# Design review: an antibody Fv against Pden_2174

The target was the UPF0235 protein Pden_2174 from Alphaproteobacteria, possibly a single domain of it: MTDLSHLARPGAEIAVRVTPRASRNAVILDGEAIRVTVTTVPEDGKANAAVVKLLAKALGVAKSRLVLVRGATARDKLFRID

The starting Fv was: VH: QVQLQESGPGLVKPSETLSLTCTVSGFSINEAAWHWVRQAPGKGLEWLGVIFGKIYTPYNTPFTSRLTISVDTSKNQFSLKLSSVTAADTAVYYCARHRFRALDHWGQGTLVTVSS VL: EIVLTQSPDFQSVTPKEKVTITCRASQSVESYLHWYQQKPDQSPKLLIKHADELESGIPSRFSGSGSGTDFTLTINSLEAEDAATYYCQQGYNFPLTFGQGTKLEIK

Predicted starting complex, target first:
Amino acid sequence: MTDLSHLARPGAEIAVRVTPRASRNAVILDGEAIRVTVTTVPEDGKANAAVVKLLAKALGVAKSRLVLVRGATARDKLFRID
Amino acid sequence: QVQLQESGPGLVKPSETLSLTCTVSGFSINEAAWHWVRQAPGKGLEWLGVIFGKIYTPYNTPFTSRLTISVDTSKNQFSLKLSSVTAADTAVYYCARHRFRALDHWGQGTLVTVSS
Amino acid sequence: EIVLTQSPDFQSVTPKEKVTITCRASQSVESYLHWYQQKPDQSPKLLIKHADELESGIPSRFSGSGSGTDFTLTINSLEAEDAATYYCQQGYNFPLTFGQGTKLEIK
């Protein structure tokens, strides 16, 4: 799994692109972007929860510290670390 | 097992550019951030900067005008260029892997001497 | 910039003794404080991450404690091969900073 802990500063904003219905859950550096793939369907509650779990692990922070600030129903999501 | 190996010239003339490469094996360079750290003879460790793909390359403040860190994913390598060197830049230069906010694997280090 | 101050700078120790090294941060780094061992002519080696997590392959005589601003590395029965310089490092925020180092020598 890709390690993103260098980004995990208080107040940092983390932009990701989500791919639902993927063959596996992963965090990938895709060129100049961070891509999060999840096996879940693109229903907001399920996909967003899976993304938070993976992203929190990659960042090395508690899930409760990740706040989705943009892109609740979009593939391009912006999170903030509280 | 992950291994990091620094390479480059051990002697650099004042005012020229110091150039080093770190070759990573046993781990994909795209899956972590990578650091350069140096240590002047008899002195402590000084962090220079970090790279994560093409997204994020913060440098330590004294070096922002002289330092470039870059990555070559096809060779699984990252590099350091430090311009306009002086004798104060003489040090052992280390590359290191970022894992969960720590530097868990280090290269063996390479001494670079800045001298006429 | 977060300044890390280690104590002592130098200590001459007898094998089998308990050794304590401290690291004080100029502001809270939460638990993002790491310890490295550097033997002469070698690169640093990670010993302890996140204040108290022993890195794989490191002998159990090493331990770490602390949070916030005050941290301790303990060696609970010094071995001859532990003669080295020890550095703390904060991973809380950039720029990453190291303590000035603590050199341990064997009497």

The site centred on the target's N-terminal stretch from Thr2 to Pro10, helical at Ser5 to Leu7, and a neighbouring patch formed by Glu32 and the strand residues Leu29 and Ile34. Binder residues are prefixed H: (heavy) or L: (light) and numbered sequentially along each chain; target residues have no prefix. All structures and changes in binding were computed, not measured. Each variant was built from and compared with the reference, the best design up to that point.

## The heavy and light chains around His6

The first substitution was H:His98 to Asn in CDR-H3. The histidine lay against Ser5 and His6, hydrogen bonding to Ser5 and the His6 backbone. The variant scored far below the starting design and could not be placed reliably on the target. The smaller amide may have been a poor replacement for the ring.

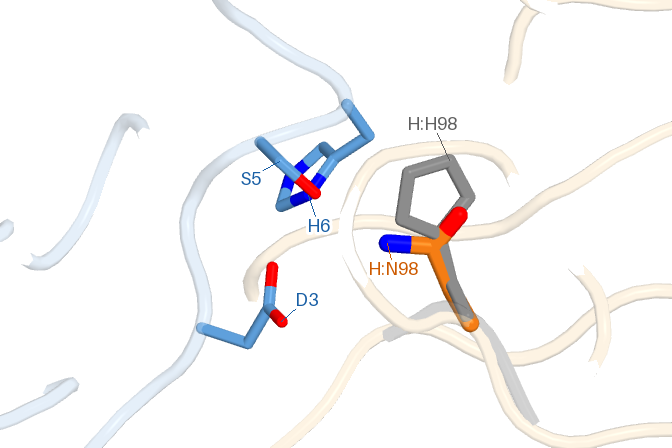
H:His98 to Asn, overlaid on the reference pose near Asp3, Ser5 and His6, with the old side chain gray, the new one orange and target residues blue. Each close-up shows one of several predicted models, with close polar atoms joined by dashes; a bond that most other predictions lack is treated as absent in the text.

H:Phe52 to Ile replaced a CDR-H2 ring that touched Thr2, Leu4, His6 and Leu29. This too scored far below the reference. No dependable pose emerged, though isoleucine's branching close to the backbone may have been hard to accommodate.

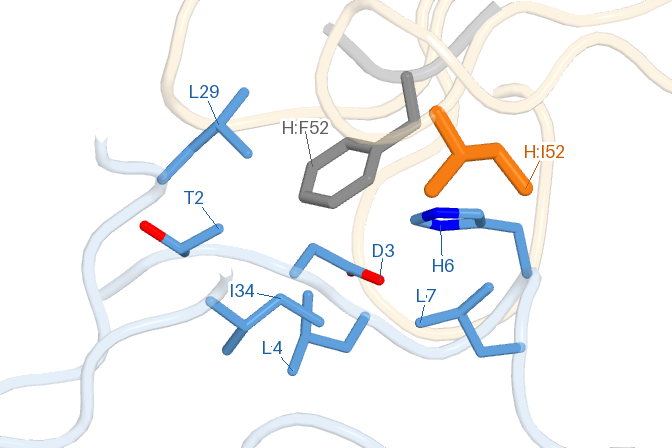
H:Phe52 to Ile, overlaid on the reference pose among Thr2, Leu4, His6 and Leu29.

In CDR-L3, L:Phe94 to Tyr added a hydroxyl to a ring resting on His6. The variant scored above the reference and replaced it. The tyrosine hydrogen bonded to the His6 backbone and contacted Arg9, suggesting that a polar tip suited this spot.

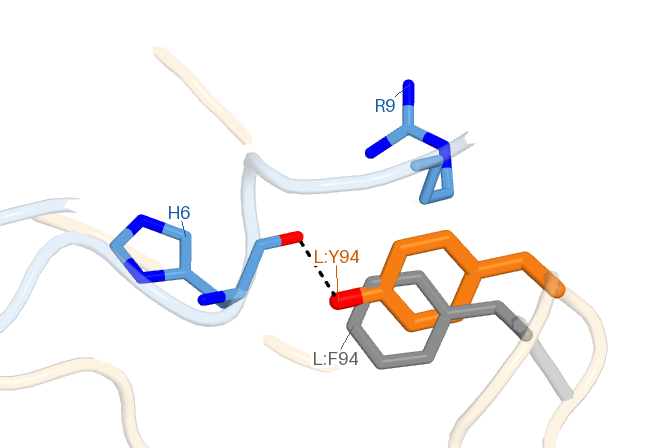
L:Phe94 to Tyr beside His6 and Arg9.

One variant combined H:Tyr56 to Ser, H:His98 to Tyr and L:Tyr94 to Arg. H:Tyr56 had touched His6 and Leu7 and hydrogen bonded to Arg9, H:His98 had held Ser5 and His6, and L:Tyr94 had spanned His6 and Arg9. Together they scored far below the reference, with no trustworthy pose. Three neighbours of His6 had changed at once, so none could be blamed alone.

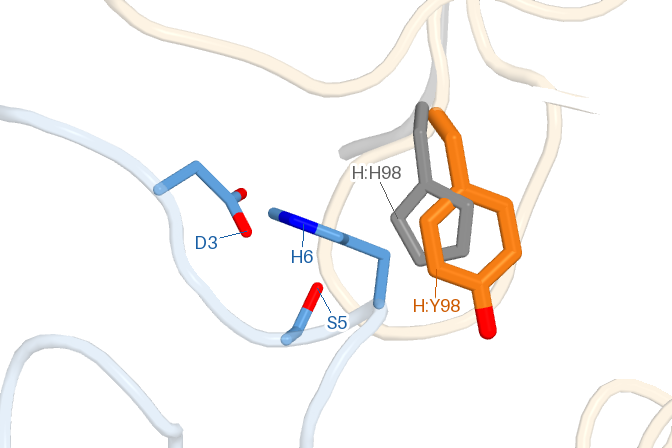
H:His98 to Tyr, overlaid on the reference pose near Asp3, Ser5 and His6.

H:His98 to Gln put a longer amide in place of the ring against Ser5 and His6. It scored far below the reference, and its placement was uncertain. Since both amides can hydrogen bond, histidine's shape probably mattered more than polarity alone.

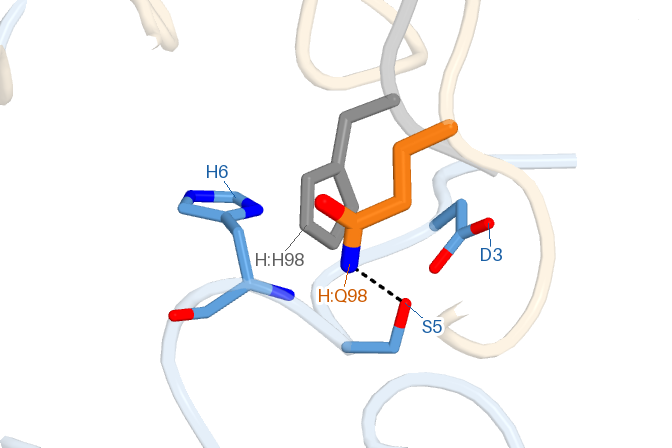
H:His98 to Gln with Asp3, Ser5 and His6.

## CDR-H2 and the Leu29 patch

H:Phe52 to Lys exchanged the ring contacting Thr2, Leu4, His6 and Leu29 for a flexible, charged chain. The result scored below the reference. Lysine kept only His6 and Leu29, and the backbone hydrogen bond between H:Glu31 and Asp3 disappeared. A charge was probably costly in these partly nonpolar surroundings.

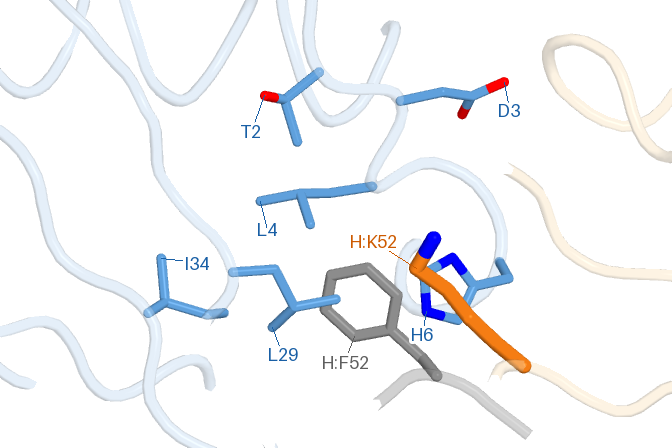
H:Phe52 to Lys among Thr2, Leu4, His6 and Leu29.

Next door, H:Gly53 to Glu added a side chain where glycine had only grazed Leu29. This scored far below the reference and gave no credible pose. The loop may have lacked room for glutamate, or needed a backbone conformation that favors glycine.

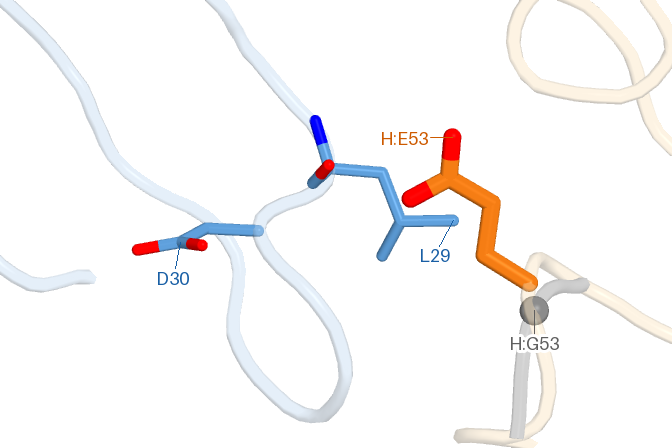
H:Gly53 to Glu, overlaid on the reference pose beside Leu29 and Asp30.

## The loops along Asp3 to Pro10

H:Phe100 to Lys altered a CDR-H3 residue whose backbone hydrogen bonded to Asp3 and Ser5. Scoring above the reference, this variant was carried forward. Those backbone bonds persisted, H:Arg101 gained a bond to the Gly60 backbone, and L:Tyr32 reached Pro10 and the Ala8 backbone, while H:His98 lost its hydrogen bonds. The benefit may have come from neighbouring residues resettling, as the lysine made no new contact itself.

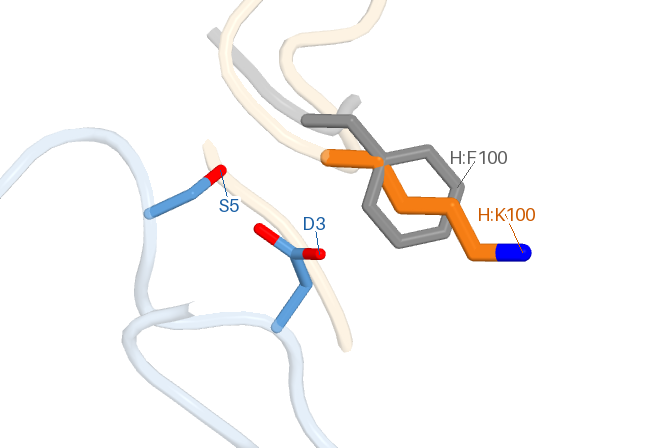
H:Phe100 to Lys beside Asp3 and Ser5.

H:Asn30 to Leu, L:Glu30 to Ile and L:Tyr92 to Glu came together. H:Asn30 had brushed Thr2 and Leu29, L:Glu30 had skimmed Pro10, and L:Tyr92 had rested on that proline. The combination scored below the reference. H:Leu30 met Leu29 and L:Glu92 still touched Pro10, but L:Ile30 made no lasting contact and L:Tyr32 lost Ala8 and Pro10. Aromatic rings stack well on proline, so their loss there was a plausible cause, though no substitution was isolated.

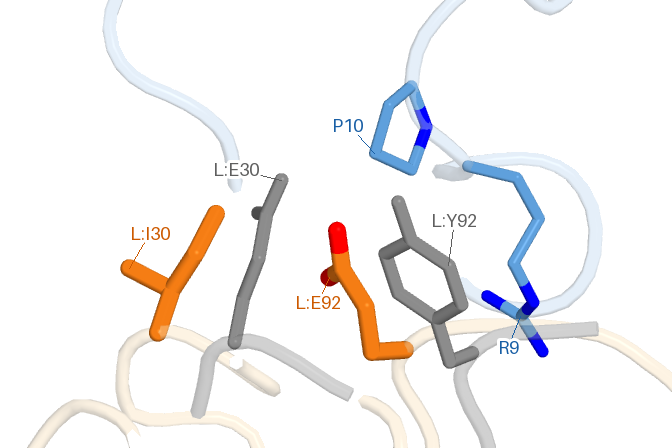
L:Tyr92 to Glu and L:Glu30 to Ile near Arg9 and Pro10.

## CDR-H2 between His6 and Gly31

H:Phe52 to Gly removed the side chain then touching Thr2, Leu4, His6, Leu29 and Ile34. The variant scored about level with the reference, which was retained. The glycine backbone hydrogen bonded to His6, and H:His98 regained its hold on Ser5. Such adjustments may have offset the lost packing; having no side chain was apparently easier to tolerate than having an ill-suited one.

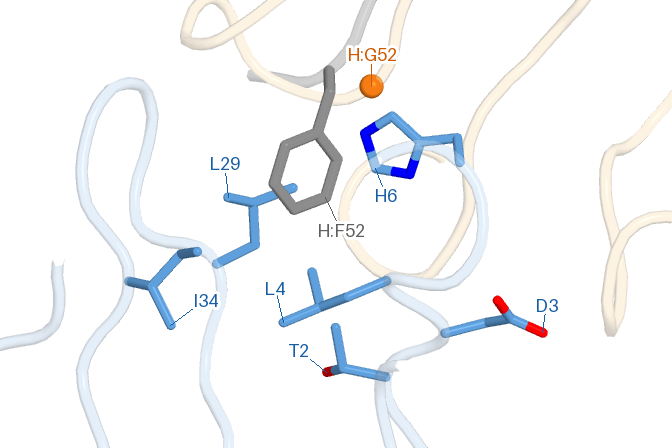
H:Phe52 to Gly among Thr2, Leu4, His6, Leu29 and Ile34.

Another variant joined H:Lys54 to Gln, H:Lys100 to Gln and L:Tyr94 to Ser. The lysines had bonded through their backbones, the first to Gly31 and the second to Asp3 and Ser5, while the tyrosine had engaged His6 and Arg9. It scored far below the reference. Without a reliable pose, the contacts could not explain why.

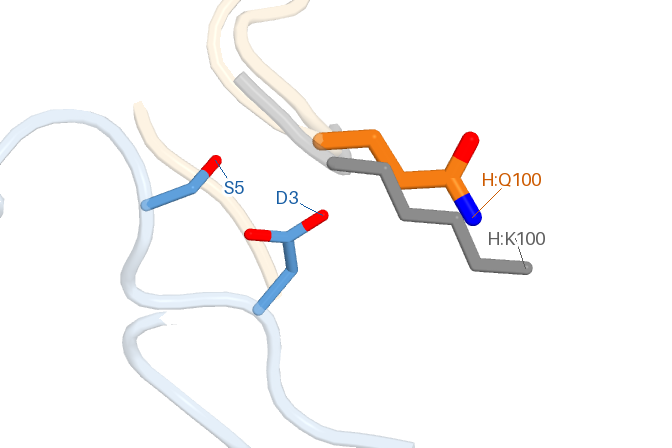
H:Lys100 to Gln beside Asp3 and Ser5.

H:Gly53 to Glu recurred on the newer reference, where glycine lightly touched Leu29 and Gly31. Again it scored far below, with no settled placement, supporting the inference that this position had little space or conformational freedom.

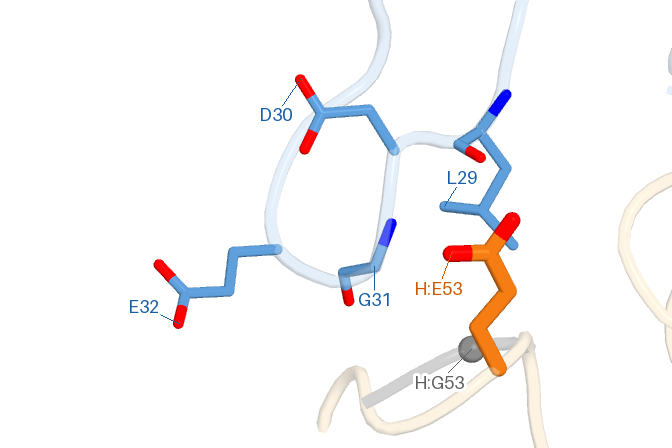
H:Gly53 to Glu, overlaid on the reference pose near Leu29, Asp30, Gly31 and Glu32.

## CDR-H1 beside Asp3

H:Ala32 to Asp changed a small residue in marginal contact with Asp3. This variant scored far below the reference. The aspartate found no stable partner on the target, H:Glu31 lost its backbone bond to Asp3, and H:Phe52 lost Thr2 and Ile34. Repulsion from Asp3 or the added bulk may have displaced the loop.

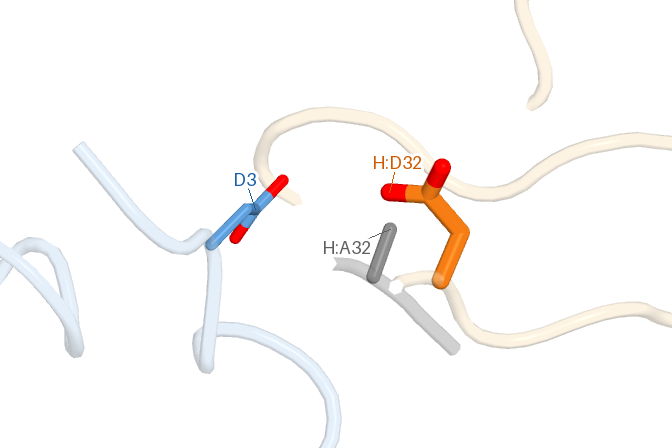
H:Ala32 to Asp beside Asp3.

H:Ala32 to Arg was then combined with H:Tyr56 to Ile and H:His98 to Gln. The alanine had bordered Asp3, the tyrosine had covered His6 and Leu7, and the histidine had touched His6. The set scored far below the reference and yielded no convincing pose. The glutamine, already harmful alone, could have accounted for this, leaving the other two effects unknown.

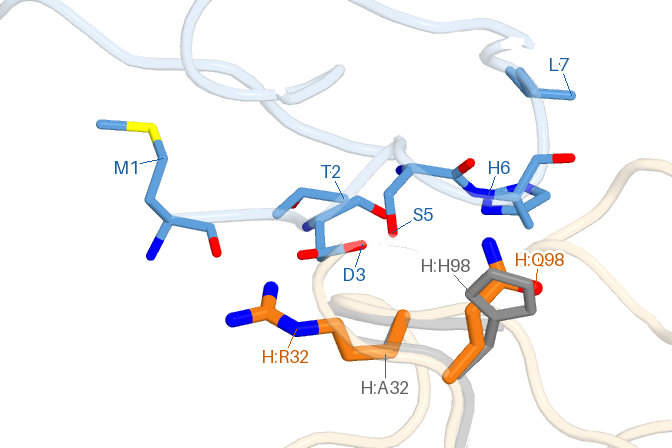
H:His98 to Gln and H:Ala32 to Arg, overlaid on the reference pose near Thr2, Asp3, Ser5 and His6.

## Gly60 and the flanks of the N-terminal helix

H:Arg99 to Trp, H:Arg101 to Tyr and L:Tyr94 to Leu were made together. H:Arg99 had leaned on Asp3, H:Arg101 had bonded to Ser5 and the Gly60 backbone, and L:Tyr94 had contacted His6 and Arg9. The variant scored above the reference and took its place. H:Trp99 stayed on Asp3, while L:Leu94 had no persistent contact. H:Tyr101 kept its backbone bond to Ser5, lay against Ser5 and Gly60, and hydrogen bonded to the Leu59 and Gly60 backbones. A ring with a polar tip plausibly suited that exposed main chain, but the gain belonged to the three substitutions as a group.

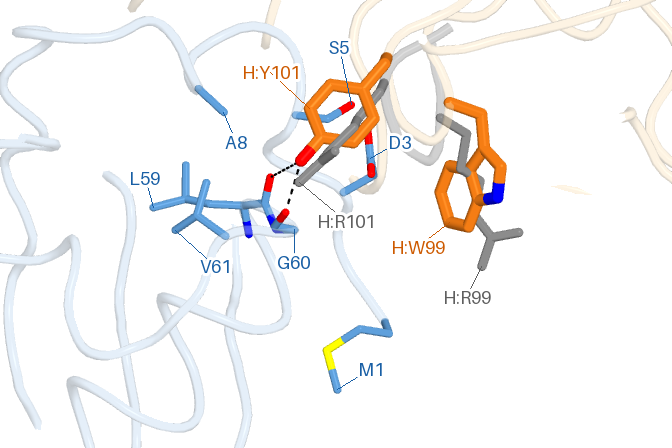
H:Arg101 to Tyr and H:Arg99 to Trp with Asp3, Ser5, Leu59 and Gly60.

H:Tyr56 to Phe removed the hydroxyl from a ring lying on His6 and Leu7. It scored roughly even with the reference and was not adopted. Phenylalanine kept both contacts, suggesting that the hydroxyl added little in this design.

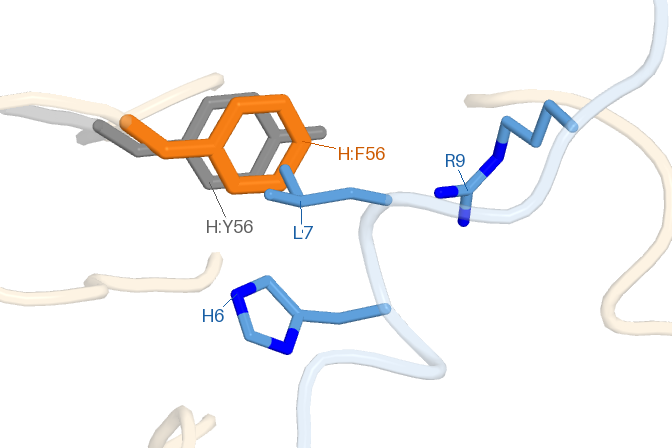
H:Tyr56 to Phe near His6, Leu7 and Arg9.

## The whole interface

The best design carried H:Arg99 to Trp, H:Phe100 to Lys, H:Arg101 to Tyr and L:Phe94 to Leu, and scored far above the start in predicted binding, with a confidently modelled interface: VH: QVQLQESGPGLVKPSETLSLTCTVSGFSINEAAWHWVRQAPGKGLEWLGVIFGKIYTPYNTPFTSRLTISVDTSKNQFSLKLSSVTAADTAVYYCARHWKYALDHWGQGTLVTVSS VL: EIVLTQSPDFQSVTPKEKVTITCRASQSVESYLHWYQQKPDQSPKLLIKHADELESGIPSRFSGSGSGTDFTLTINSLEAEDAATYYCQQGYNLPLTFGQGTKLEIK

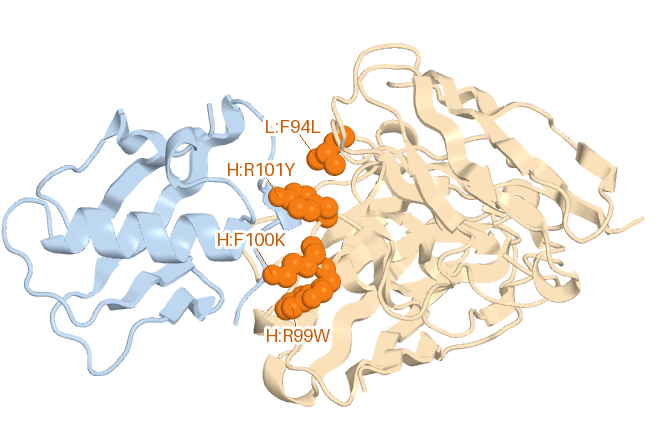
The final complex, with the target pale blue, the binder pale orange and side chains that differ from the start as orange spheres.

The predictions favored a binder that gripped Asp3 and Ser5 through the backbones of H:Glu31, H:Lys100 and H:Tyr101, and surrounded His6 with rings. Histidine was preferred at H:98 over every replacement tried, whereas tyrosine or phenylalanine served at H:56. H:Phe52 and H:Ile55 covered the nonpolar Leu29 and Ile34 patch, although glycine was tolerated at H:52. Lysine was favored over phenylalanine at H:100, and L:Tyr92 supplied a ring against Pro10. Tyrosine beat phenylalanine at L:94, yet its contacts were dispensable in the favored combination of H:Trp99, H:Tyr101 and L:Leu94, which extended the interface to Leu59. The substitutions to avoid, on these predictions, were amides at H:98, isoleucine or lysine at H:52, glutamate at H:53 and aspartate at H:32.